Student: The target is the Clostridia SecY-interacting protein Syd: MDKNGDKTMSVKNELDNFFEKFLAAYQKTEDGLPKRPRRKDVDQAVYVGEADNAGWCKWRPLAYGKEETFIKLLETYGIESNRDIIEYFSTYHFLGFNINYKKSRIAISGVDPRDGYRSLKQIMEAYTDLNGKVTHFVIGVESKVNYSVVVEIKTGIVKFVDDEKGKMRKIAPSLEEFIKGWEPWV
The starting binder is: MHKVKIYAFKIDPKRYKVNVFIDGILFIRVVHLDDKGDATLEDPNFTVTRRDGKFRVEVDDDN

Predicted structure:
Amino acid sequence: MDKNGDKTMSVKNELDNFFEKFLAAYQKTEDGLPKRPRRKDVDQAVYVGEADNAGWCKWRPLAYGKEETFIKLLETYGIESNRDIIEYFSTYHFLGFNINYKKSRIAISGVDPRDGYRSLKQIMEAYTDLNGKVTHFVIGVESKVNYSVVVEIKTGIVKFVDDEKGKMRKIAPSLEEFIKGWEPWV
Amino acid sequence: MHKVKIYAFKIDPKRYKVNVFIDGILFIRVVHLDDKGDATLEDPNFTVTRRDGKFRVEVDDDN
């Protein structure tokens, strides 16, 4: 249990650790890897093998590690963000998957640095301040009650959002701590 | 033959956040209403429409 003091790599390390557990958990299933419908608008390198007769294809997370595209996106939208968020959106290309986090099941949104973060851009305006500046990035949905899972840009705090009532509740003090609590759901 | 669920949450009078599940895969989008309260959002793999206050999803099987 070696805790390094390098905060600039802490989210990357937690993603590495999680995806190792993730792949090990799927290795125990009949398919051996997670499956999703194959989509032509996704960089095909994330898929493994061919789609089955129903159009589902195995996939695995791909290391990425280039931050320039995400930093340019932040600059384009006038967003100042913290280190953890840059790491979260830059470290891997992955499709959506389910986790357990404490007593909650969460559908984690995929991250696609290879298509310019198209899906993220399509939701960024959902949480803005009075000046129209984006305040939170959506990273998933809690599956039972459909609370959004967001990270606050200024602080890195992870929250549930009751979108019906517009109320937020902190669930982790950082992305690092949030990811540390992820357990694969297979 | 897709299993589709959609949940819509009003952000303001002209915008909704929609959570679309297609075969267990989550897509989250902001939908913008026109002056009639109608909307169409085209994604490469599905279309969300709003008519008469109701949201519907049609999956594009051309993938």
Where do they meet?

Tutor: The binder's strands lie against a target helix carrying Gln122 and Ile123, strands carrying Arg36 and Val141, and loops carrying Arg39 and Asp163. All structures and binding outcomes here are computed, not measured.

Student: Would K17Q with L26M make binding worse or better?

Tutor: Worse, by prediction. Binder Lys17, on the second strand, packs against target Ile123, hydrogen-bonds to Ser148 and forms a salt bridge with Asp163. Binder Leu26, on the third, rests on target Ala107, Gly140 and Val141. Glutamine cannot keep the salt bridge, but the variant has no reliable pose, and either edit could be responsible.

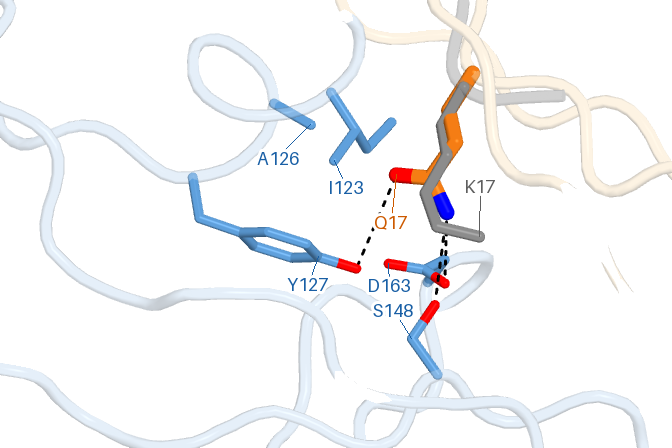
K17Q near target Ile123, Ser148 and Asp163, with the old side chain gray, the new orange and target residues blue. Each close-up shows one of several predicted models, with close polar atoms joined by dashes; some don't hold up in repeat predictions, and the text doesn't count them.

Student: Is K17H alone positive, negative or null for affinity?

Tutor: Negative, the prediction says. The binder's placement is again uncertain. Histidine is shorter and mostly uncharged, so it probably substitutes poorly beside target Asp163.

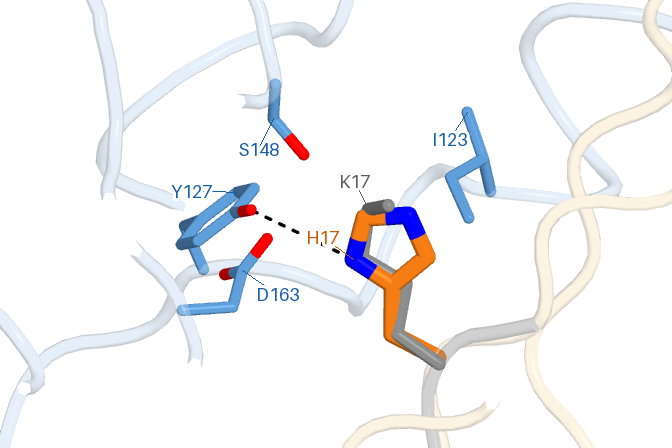
K17H near target Ser148 and Asp163.

Student: How does K17V with V30I compare with the baseline?

Tutor: It is expected to underperform, with no dependable pose. Binder Val30 normally makes a backbone hydrogen bond with target Gln122 and packs against Ile123, Glu125 and Ala126. Isoleucine could plausibly do likewise, so I suspect the lost lysine, though the edits come together.

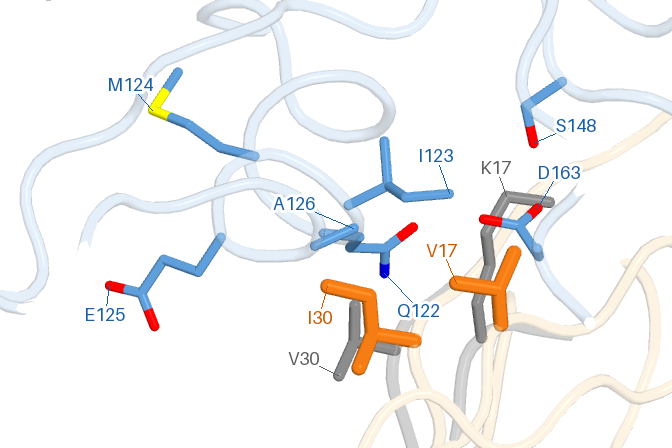
K17V and V30I near target Gln122, Ile123 and Asp163.

Student: Is K17E an upgrade or a downgrade?

Tutor: A large predicted downgrade. No convincing pose emerges, but a negative charge facing target Asp163 would presumably turn attraction into repulsion.

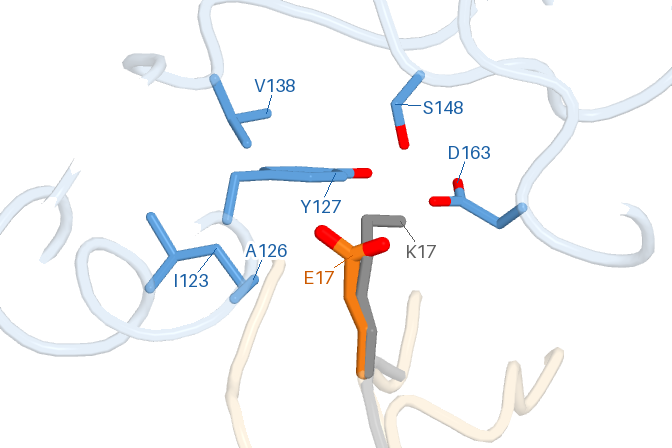
K17E laid onto the earlier design's pose, near target Ser148 and Asp163.

Student: Would L41F with D43E hurt or help?

Tutor: Help, in the model. Both sit on the binder's fourth strand, where position 41 makes no steady target contact before or after. Binder Asp43 pairs with target Arg39, while the longer Glu43 reaches both Arg39 and Arg118, despite nearby target Asp41. Binder Asn45 also gains a hydrogen bond to Arg39. The added pairing may explain the gain, though neither edit is isolated. Both enter the baseline.

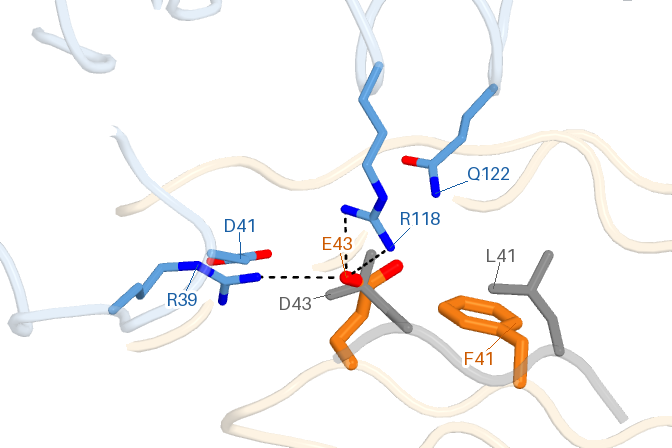
L41F and D43E near target Arg39, Asp41 and Arg118.

Student: How do you rate K17L with F21L?

Tutor: Strongly negative for predicted affinity, with the pose unresolved. Binder Phe21, on the second strand, only grazes target Ala107, Val141 and Asn146. Lys17, which now also packs against target Tyr127, seems the greater loss, since leucine offers neither charge nor a side-chain hydrogen bond.

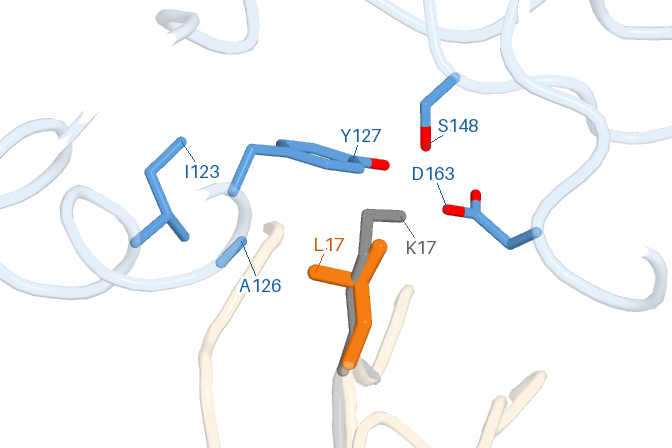
K17L near target Ile123, Tyr127 and Asp163.

Student: How does F9Y with E43D measure up?

Tutor: It is predicted to trail the baseline. On the binder's first strand, Tyr9 keeps phenylalanine's packing against target Asp163 and Glu164 but loses Asn146, as does binder Asn19's hydrogen bond. Binder Asp43 retains target Arg118 but loses Arg39. Either edit could account for the drop.

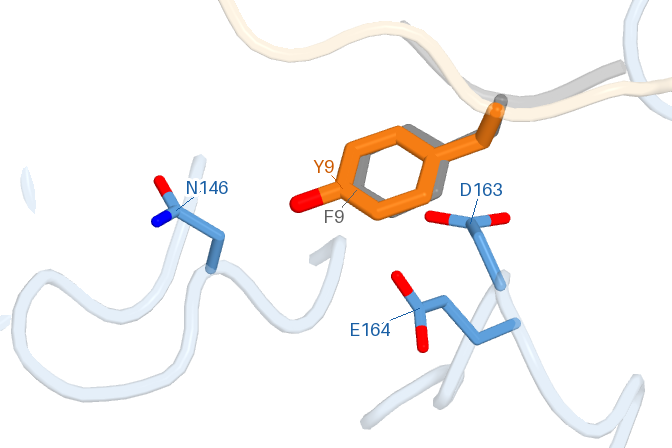
F9Y near target Asn146, Asp163 and Glu164.

Student: Is R29A with V57A a step up or down?

Tutor: A predicted step up. On the binder's third strand, Arg29 packs against target Gln122, whereas Ala29 only brushes Gln122 and Ile123. Position 57, on the sixth strand, has no steady target contact either way. Binder Glu43 is no longer close to target Asp41, perhaps easing repulsion, but the contacts leave the cause unclear. Both edits carry forward.

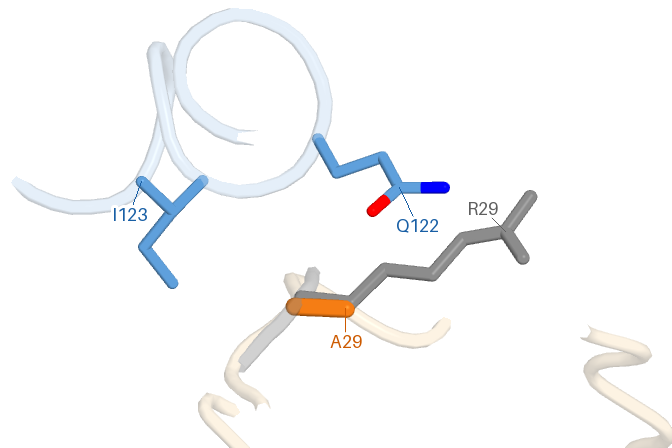
R29A near target Gln122 and Ile123.

Student: Would Y7K weaken or strengthen binding?

Tutor: Weaken it, as modelled. Both side chains on the binder's first strand pack against target Asn146, so the contacts don't explain it. Perhaps a flat ring covers that spot better than a flexible chain.

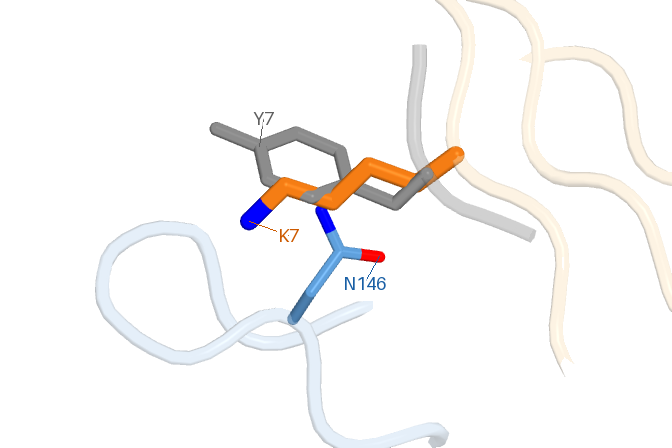
Y7K near target Asn146.

Student: What rating does I25E get?

Tutor: Strongly positive for computed affinity. Binder Ile25, on the third strand, packs against target Arg36 and Trp56. Glutamate gives up Trp56 but forms a salt bridge with Arg36 and hydrogen-bonds to the backbone of target Gly96. Binder Asp23 adds a backbone hydrogen bond to Arg36. This patch apparently prefers a charged partner to a hydrophobic one. Glu25 joins the baseline.

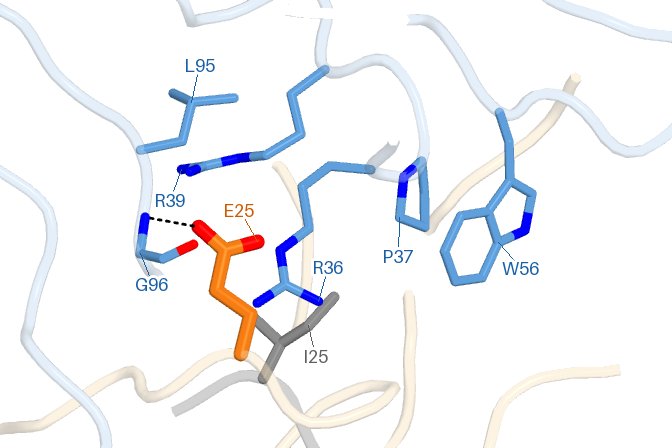
I25E near target Arg36, Trp56 and Gly96.

Student: How does I28F with A29K fare against that baseline?

Tutor: It is expected to fall short. Binder Phe28 keeps isoleucine's contacts with target Ile123 and Val138 and adds Ser109, while Lys29 packs against Gln122. However, binder Ile11 loses target Ala126, Phe41 loses its contact with Gln122, and Glu43 nears target Asp41 again. Either larger side chain may be shifting the fit.

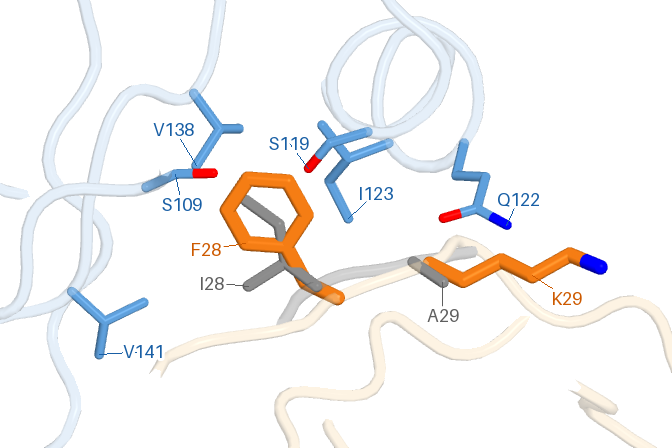
I28F and A29K near target Ser109, Gln122, Ile123 and Val138.

Student: Is V30I by itself an upgrade or a downgrade?

Tutor: Neither; a predicted sideways move. Ile30 keeps valine's packing and its backbone bond to target Gln122. Binder Arg15 and His32 lose a salt bridge and a hydrogen bond, respectively, to target Glu125, and Ile11 loses Ala126, without evident cost. Val30 stays.

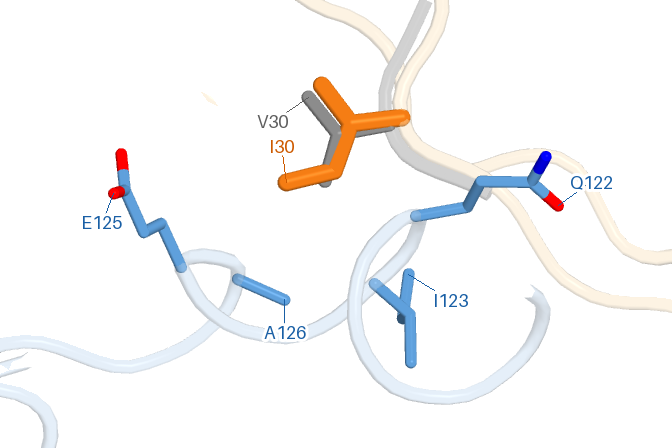
V30I near target Gln122, Ile123, Glu125 and Ala126.

Student: Would K17V alone be worse or better?

Tutor: Much worse, by prediction. Binder Val17 still touches target Ile123 but loses Tyr127, Ser148 and Asp163. A short hydrophobic group evidently cannot replace lysine's reach and charge, supporting my suspicion about the earlier pairing with V30I.

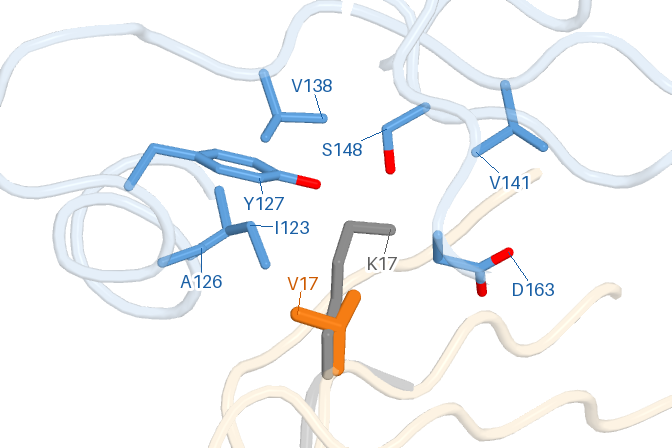
K17V near target Ile123, Tyr127, Ser148 and Asp163.

Student: Positive, negative or null for K17G?

Tutor: Strongly negative, as computed. Gly17 makes no steady target contact. Binder Phe9 also loses target Asn146, and backbone bonds from the binder's Asp23–Gly24 loop rearrange, suggesting that the lysine helps position the wider interface.

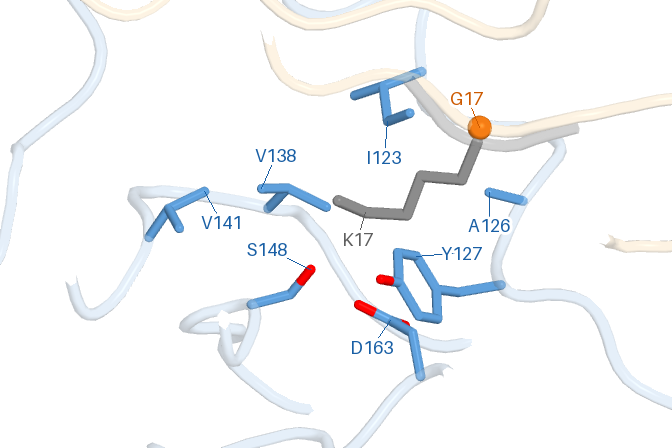
K17G near target Ile123, Ser148 and Asp163.

Student: How does K17D with L26I compare?

Tutor: It is predicted to underperform by a wide margin and has no trustworthy pose. Aspartate likely repels target Asp163. Isoleucine branches closer to the backbone than leucine and might sit differently over target Gly140, but its effect cannot be separated.

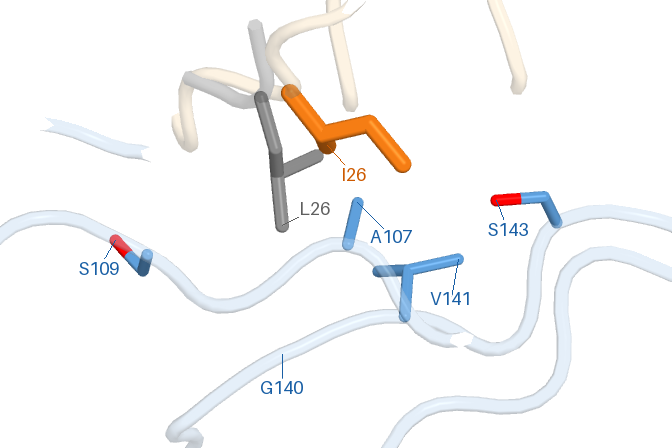
L26I laid onto the earlier design's pose, near target Ala107, Gly140 and Val141.

Student: On the current baseline, is K17E an upgrade or a downgrade?

Tutor: Again a large predicted downgrade, without a settled pose. The gains elsewhere apparently cannot offset reversing the charge opposite target Asp163.

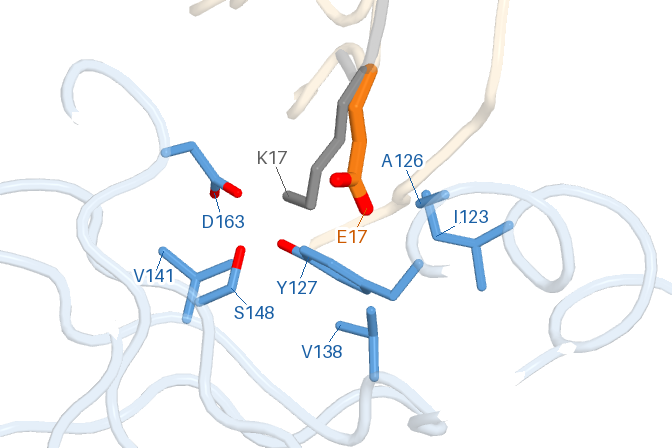
K17E laid onto the earlier design's pose, near target Tyr127, Ser148 and Asp163.

Student: Which design comes out best overall?

Tutor: The one carrying I25E, R29A, L41F, D43E and V57A, which is predicted to bind far better than the start, with a confidently modelled interface.
Its sequence is: MHKVKIYAFKIDPKRYKVNVFIDGELFIAVVHLDDKGDATFEEPNFTVTRRDGKFRAEVDDDN

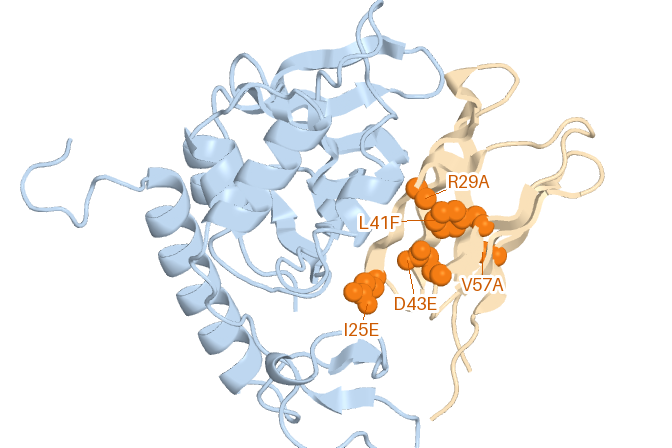
The final complex, with the target pale blue, the binder pale orange and side chains that differ from the start as orange spheres.

Student: What does this target want from a binder?

Tutor: The predictions favor well-placed complementary charges: binder Lys17 reaching target Asp163 and Ser148, Glu25 meeting Arg36 and the Gly96 backbone, and, less certainly, Glu43 by Arg118. Between them, hydrophobic binder residues Leu26, Ile28 and Val30 cover target Val141, Val138 and Ile123, with isoleucine tolerated at 30. Binder Tyr7 and Phe9 supply rings against target Asn146.

The predictions disfavor every tested replacement of Lys17, whether acidic, polar, hydrophobic or glycine, as well as lysine at binder position 7. Enlarging binder positions 28 and 29 together also looks best avoided.